# Nanobody replacements against a plasmid stabilization protein

The target is a plasmid stabilization system protein from Verrucomicrobiota. Its site combines the N-terminal segment and first strand, neighboring helices, a strand and loop further along the chain, and the C-terminal tail.

Target sequence: MKRPAIFHPEAEEEFLAAVAYYAERSPSAAERFDAEIRRLVAQIETMPRRHGPWRHGTRRARARRFPFIVIFVERPTALRIMAVAHIKQHPDYWQERLA

Starting nanobody: EVQLVESGGGLVQPGGSLRLSCAASGRISSNGVMGWYRQAPGKGRELVAGISVFMGSTGYADSVKGRFTISRDNAKNTLYLQMNSLRPEDTAVYYCAFIVDVDFGDPDSLYTYWGQGTLVTVSS

This is the structural model for those sequences.
């Protein structure tokens, strides 16, 4: 059985904030962003190791047509989603979520 | 504090159907997974199906794929397991579980809340 993806609370907040940001500007963009992040999370749950390594032992999955990456780490019983990060954020801004 | 109460178990003939329910009290945080586990006599507890709280992603054990469906009613805070095409080997005590990651800094910080279980017997 595939391991579930579990969001860090701050990653959840980032995802919801990004959806809200797009919704204020274009409801269709918000729908596409939401769908794309959900697609990435499903891929992470199914094939986590197809996504390239990132910093501090994590991996990243790149969103299509949106300036976001999903940063995650593989654990024996779950995949932890550490960040839904805009590419302009500092590369390590989420690092404290590991501690 | 989360409390989980299962219902819907019983005796059913092979090929029959049952629907299990799990009523949750307390807060089901979005950083977790709800699931159904089962334990047959003399065997270990095994995962049957799970559903992530935040994303709603589902997963199933190979032995139940295509026959069982997990779903959740967020408004009622209730988890369901629809079991179709039941077989004698599905006989077990079924447990509802809520698995939450209590400390992302700790590599092994998953905590599981368990219900008391409901018995499913599949027999002629």
């Amino acid at each position: 059985m595939k391991r579930p993806a579990i969001f860090h609370p701050e990653a959840e907040e980032e995802f919801l904030a990004a959806v809200a940001y797009y919704a204020e500007r274009s409801p269709s963009a918000a729908e596409r962003f939401d769908a794309e992040i959900r697609r990435l999370v499903a891929q992470i749950e199914t094939m986590p190791r197809r996504h390239g390594p990132w910093r501090h032992g994590t991996r990243r999955a790149r969103a299509r047509r949106f300036p976001f990456i999903v940063i995650f780490v593989e654990r024996p019983t779950a995949l932890r989603i550490m960040a839904v990060a805009h590419i302009k954020q500092h590369p390590d801004y989420w690092q404290e979520r590991l501690a | 504090e989360v409390q989980l109460v299962e219902s819907g178990g019983g005796l059913v003939q092979p090929g029959g159907s049952l629907r299990l329910s799990c009523a949750a009290s307390g807060r089901i945080s979005s950083n977790g997974v709800m699931g159904w586990y089962r334990q047959a006599p003399g065997k270990g507890r095994e995962l049957v199906a799970g559903i992530s709280v935040f994303m709603g992603s589902t997963g199933y054990a190979d032995s139940v794929k295509g026959r069982f469906t997990i779903s959740r009613d967020n408004a009622k805070n209730t988890l369901y397991l629809q079991m179709n095409s039941l077989r004698p080997e599905d006989t077990a005590v079924y447990y509802c579980a809520f698995i939450v990651d209590v400390d992302f800094g700790d590599p092994d910080s998953l905590y599981t809340y368990w219900g008391q279980g409901t018995l499913v017997t599949v027999s002629s």

Numbering is sequential along each chain, with no antibody scheme. All complexes are modeled, and every binding outcome is a prediction drawn from them. Each step makes replacements in the current lead, initially the starting nanobody, and is compared with it.

## The CDR loops across the site

Step 1 combines S30N, S57W and L110F. In the binder, S30 (CDR1) hydrogen-bonds to target E12, S57 (CDR2) grazes target E45, and L110 (CDR3) rests on target T77. The predicted effect is positive, and this becomes the current lead.

The pose shifts, and binder N30 has no steady contact. W57 lies against target F7, F15, I37, R38 and V41, while F110 meets target I6, R75, T77, A78 and R80. Covering nonpolar surface probably helps, though no replacement can be credited alone.

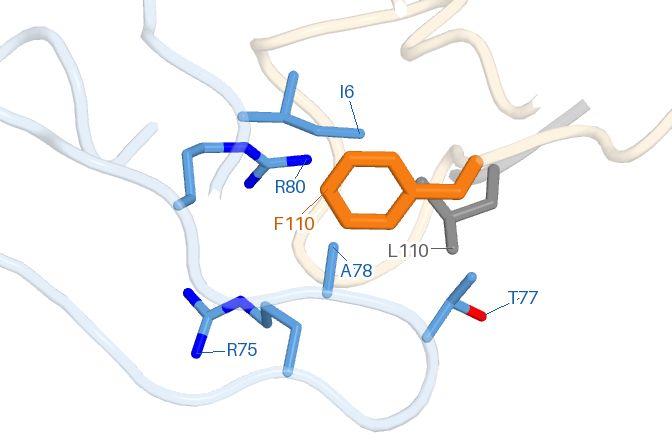
L110F beside target I6, R75, T77, A78 and R80, with the old side chain gray, the new one orange and target residues blue. In every panel, a dashed line is a polar contact in that particular model; the text goes by what most predictions agree on, which may be fewer bonds.

Step 2 makes V33N in CDR1, where valine contacts target P4 and I6, and D108I in CDR3, where aspartate touches target P76. The predicted effect is strongly negative. No reliable pose emerges; a polar amide may suit the nonpolar P4 and I6 poorly, but either replacement could be responsible.

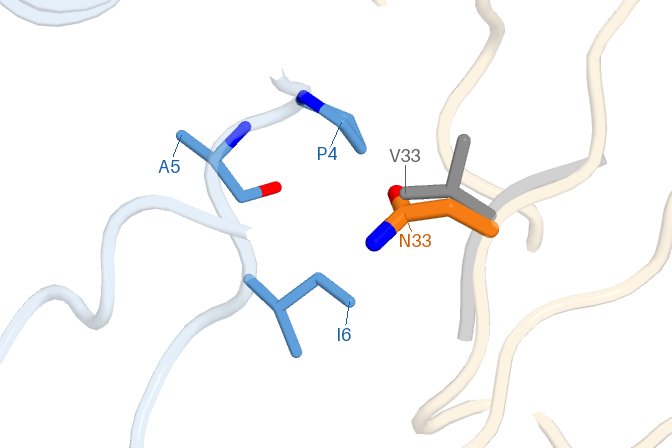
V33N overlaid on the lead's pose, near target P4, A5 and I6.

Step 3, F110Y, adds a hydroxyl to the ring lying among target I6, R75, T77, A78 and R80. On its own, this has a large negative predicted effect. The complex cannot be modeled confidently, perhaps because the hydroxyl finds neither room nor a partner.

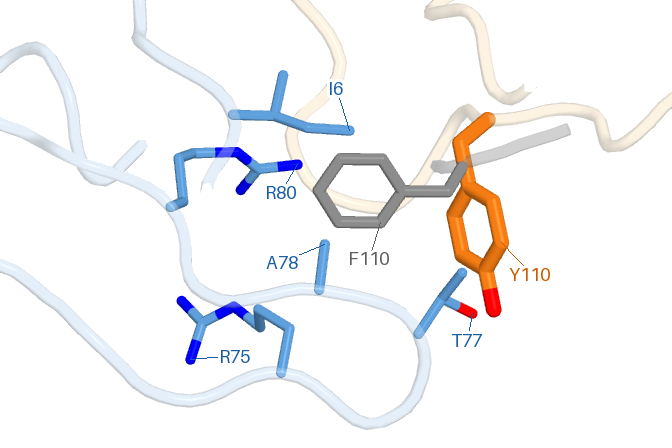
F110Y overlaid on the lead's pose, near target I6, T77 and R80.

Step 4 pairs W57N with F110E, replacing the rings that cover the target's F7/F15 patch and its I6/A78 patch. The predicted effect is sharply negative. No dependable pose remains, plausibly because smaller polar side chains cannot supply the same hydrophobic packing.

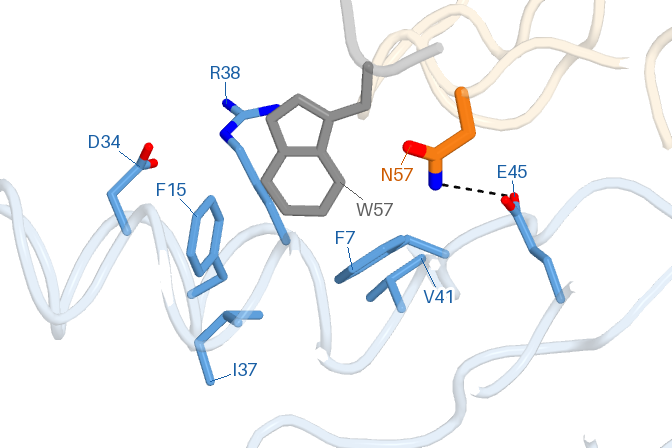
W57N with target F7, F15, I37, R38 and V41.

Step 5 introduces F54W in CDR2, where phenylalanine leans on target E12 and L16, and D108H, at the contact with target P76. Here the predicted effect is negative. Binder W54 keeps the same partners, while H108 has no steady one. That loss may matter, although binder I99 and P107 gain contacts with target T77 and R75.

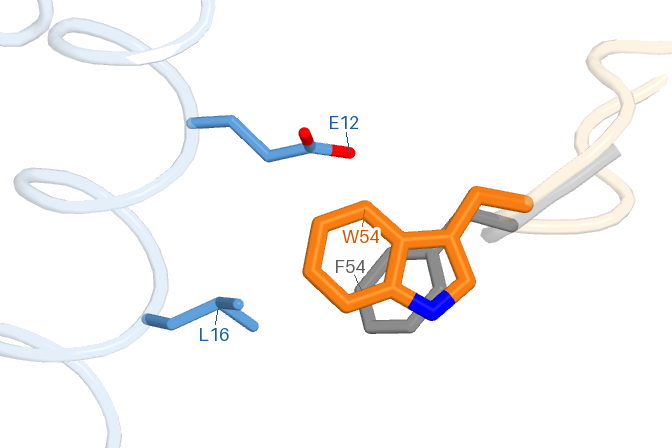
F54W beside target E12 and L16.

## The edges of the interface

Step 6 is D103N, at a CDR3 aspartate that only brushes target R80. The predicted effect is neutral, so the lead stays. Asparagine brushes R80 too, and binder P107 picks up target R75. The charge at this position seems to contribute little.

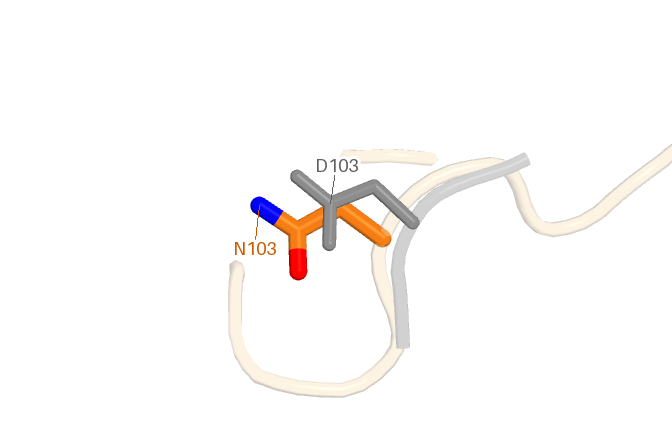
D103N, with no target residue close enough to draw.

Step 7 makes S52N at a CDR2 serine with no steady target contact. A positive predicted effect makes this the current lead. Asparagine just reaches target A5 and F7, and binder P107 settles against target R75. The P107 contact also appeared in the neutral step 6, so the contacts do not clearly explain the gain.

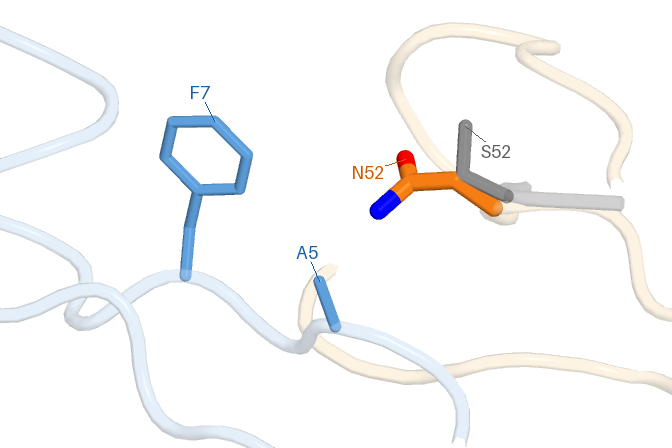
S52N near target A5 and F7.

Step 8 joins two CDR3 replacements, G105Y and T112L. The glycine skims target R97, L98 and A99, and the threonine skims target T77. The predicted effect is heavily negative, with no trustworthy pose. Tyrosine might crowd the target's tail or restrict a turn that needs glycine, though T112L may contribute.

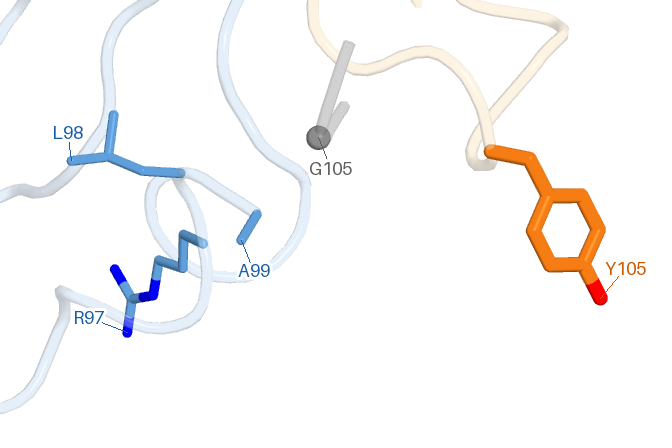
G105Y overlaid on the lead's pose, near target R97, L98 and A99.

Step 9 tries N31V in CDR1 and N52I in CDR2. Binder N31 lightly touches target I6, and N52 does the same with target A5 and F7. Together they have a strongly negative predicted effect. Modeling finds no convincing pose. Such faint contacts explain little, but the branched side chains may disturb the loops' shapes.

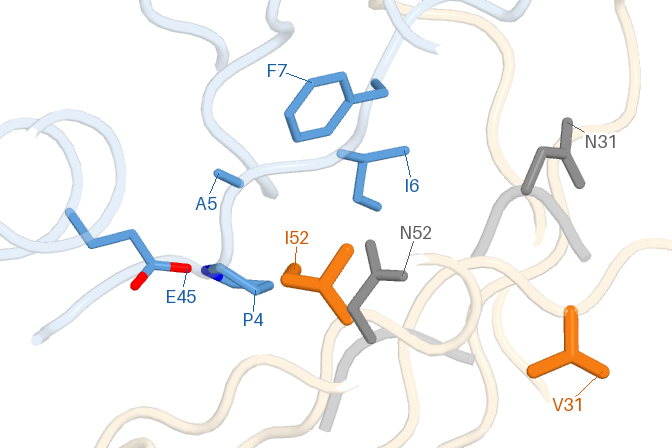
N52I and N31V overlaid on the lead's pose, near target A5, I6 and F7.

## Around the target's strands and first helix

Step 10 combines D101Q, F104D and T112L in CDR3. Binder D101 forms a salt bridge with target R80, F104 lies on target H8 and P9 with a backbone hydrogen bond to R80, and T112 grazes target T77. The predicted effect is large and negative. The pose becomes uncertain, possibly from losing a charge pair and an aromatic contact at once.

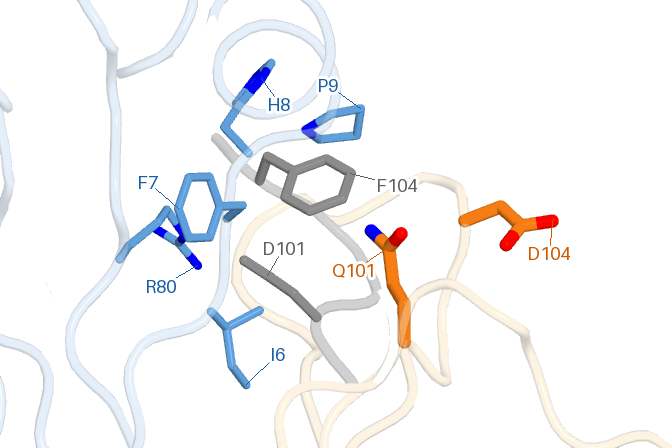
F104D and D101Q overlaid on the lead's pose, near target H8, P9 and R80.

Step 11 is W57Y alone, at the tryptophan spanning target F7, F15, I37, R38 and V41. The predicted effect is sharply negative. Tyrosine hydrogen-bonds to the backbone of target A5, but of the old packing partners it keeps only V41. Tryptophan's broad double ring appears to be worth more than the new hydrogen bond.

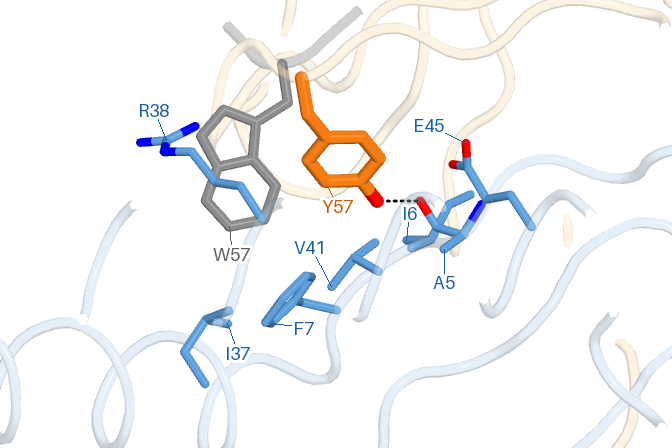
W57Y with target A5, F7, I37 and V41.

Step 12 brings together V33W, M55Y and G105I. Binder V33 sits on target P4 and I6, M55 (CDR2) on target F7, E12 and F15, and G105 skims the target's tail. The predicted effect is very negative.

The nanobody takes a different pose. Its W33 lies on target Q89, H90 and P91, Y55 meets target K88, and the I105 backbone hydrogen-bonds to target R60 and R62. The added bulk probably does not fit the original site.

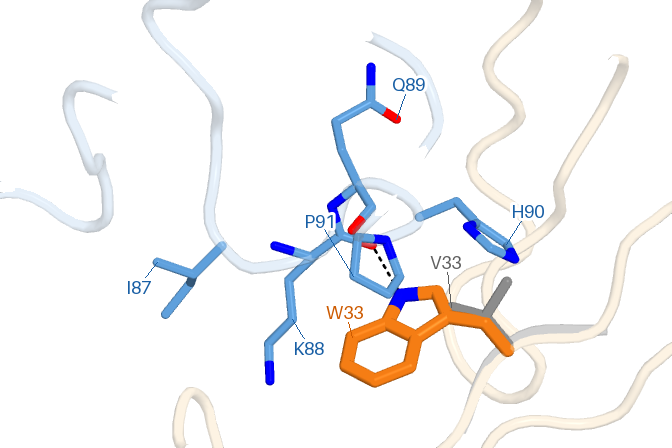
V33W with the old binder laid onto the new pose, near target K88, Q89, H90 and P91.

Step 13 makes F54K and M55L. The phenylalanine touches target E12 and L16, and the methionine touches target F7, E12 and F15. The predicted effect is positive, and both replacements enter the current lead.

Binder K54 forms a salt bridge with target E12, while L55 stays on target F7 and F15. Matching charge to charge and leucine to aromatic rings may outweigh two CDR3 losses: the F104 backbone bond to target R80 and the P107 contact with target R75.

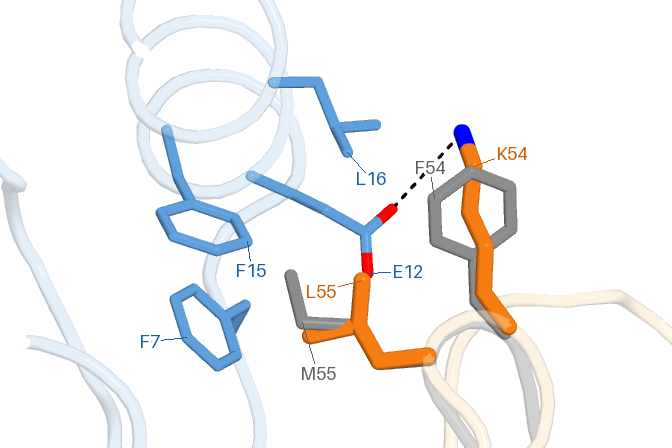
M55L and F54K with target F7, E12, F15 and L16.

Step 14 tests V33I, at the contact with target P4 and I6, and L55V, at the contact with target F7 and F15. The predicted effect is strongly negative, and no credible pose is found. Both positions remain hydrophobic, so shape is the likely issue: isoleucine may crowd its spot, or valine may fall short.

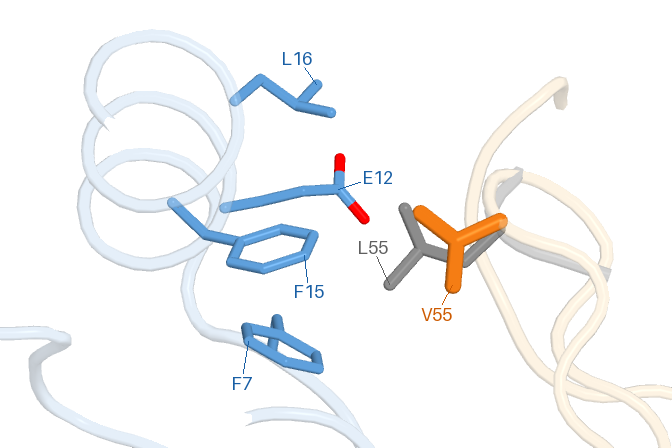
L55V overlaid on the lead's pose, near target F7 and F15.

## Around target R75, R80 and the tail

Step 15 pairs T58Q, at a CDR2 threonine grazing target R38, with F110W, at the ring among target I6, R75, T77, A78 and R80. A large negative effect is predicted. Binder Q58 still grazes R38, but W110 retains only I6 and R80. Hydrogen bonds from binder P107 to target R75 and binder S109 to target R80 disappear, suggesting that the larger ring displaces CDR3.

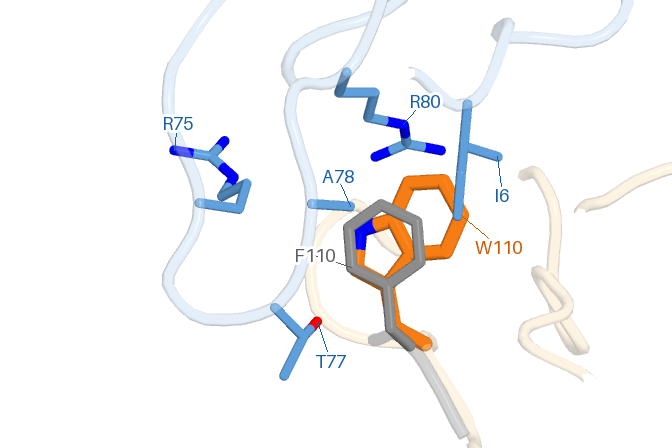
F110W with target I6, R75, T77, A78 and R80.

Step 16 makes M34L in CDR1, at a residue without steady target contact, and D106P in CDR3, where the backbone hydrogen-bonds to target R80. The predicted effect is positive, giving a new current lead. Binder L34 remains out of contact, and P106 rests on target A99 in place of the R80 bond. Proline may stiffen the loop usefully, though leucine could also help within the nanobody's core.

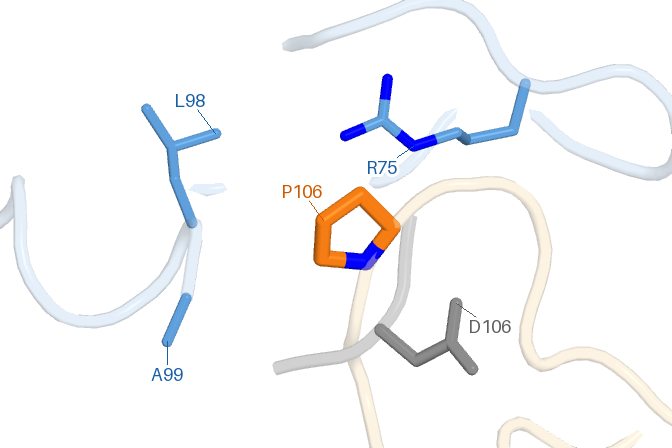
D106P near target R75, L98 and A99.

Step 17, F110L, restores the starting residue where phenylalanine contacts target I6, R75, T77, A78 and R80. The predicted effect is neutral, and the lead keeps F110.

Leucine touches only I6 and R80, and binder S109 loses its bond to target R80. New backbone bonds from binder P106 and P107 to R80 may compensate. An aromatic ring seems optional here, which hints that step 1 owed more to W57.

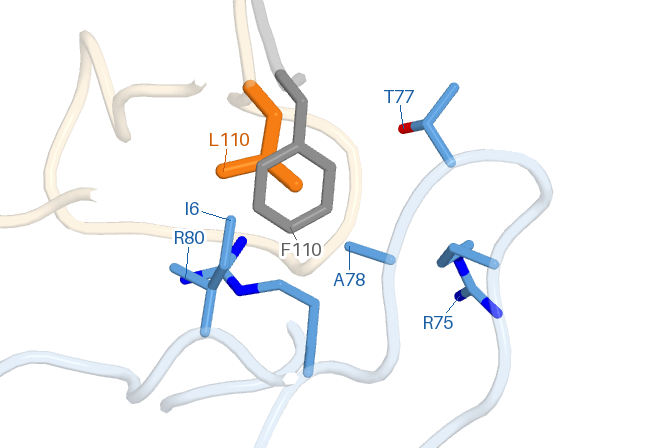
F110L with target I6, R75, T77, A78 and R80.

## The assembled interface

The best design comes from step 16 and carries S30N, M34L, S52N, F54K, M55L, S57W, D106P and L110F. Its modeled interface is confident, and its predicted binding is far better than the start's.

Final nanobody: EVQLVESGGGLVQPGGSLRLSCAASGRISNNGVLGWYRQAPGKGRELVAGINVKLGWTGYADSVKGRFTISRDNAKNTLYLQMNSLRPEDTAVYYCAFIVDVDFGPPDSFYTYWGQGTLVTVSS

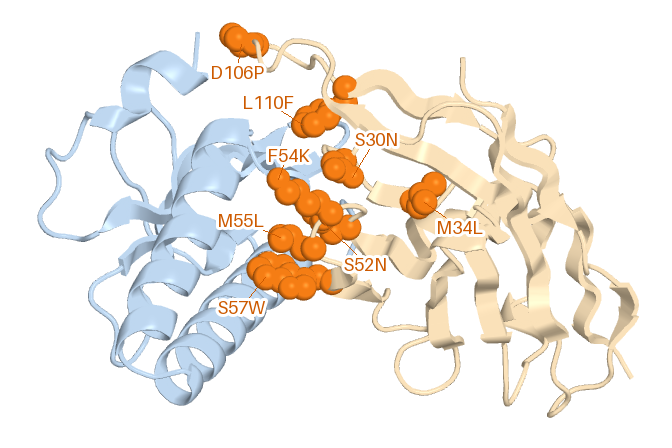
The final complex, with the target pale blue, the binder pale orange and side chains that differ from the start as orange spheres.

The predictions favor hydrophobic cover on both sides of the target's first strand. Binder position 57 wants tryptophan over target F7, F15, I37 and V41, with L55 alongside. Position 110 wants phenylalanine or leucine against target I6 and R80. Binder V33 and I99 cover target P4 and I6, framework L47 holds the target's N-terminus, and F104 lies on target H8 and P9.

Around these, the favored design pairs binder K54 with target E12 and binder D101 with target R80. Binder D108 and S109 hydrogen-bond to target T77 and R80, with a small amide at 52 and proline at 106 nearby.

The clearest things to avoid are tyrosines at 57 and 110. Tryptophan or glutamate at 110, departures from V33 and bulk at G105 also look unfavorable, though these were tried only alongside other replacements.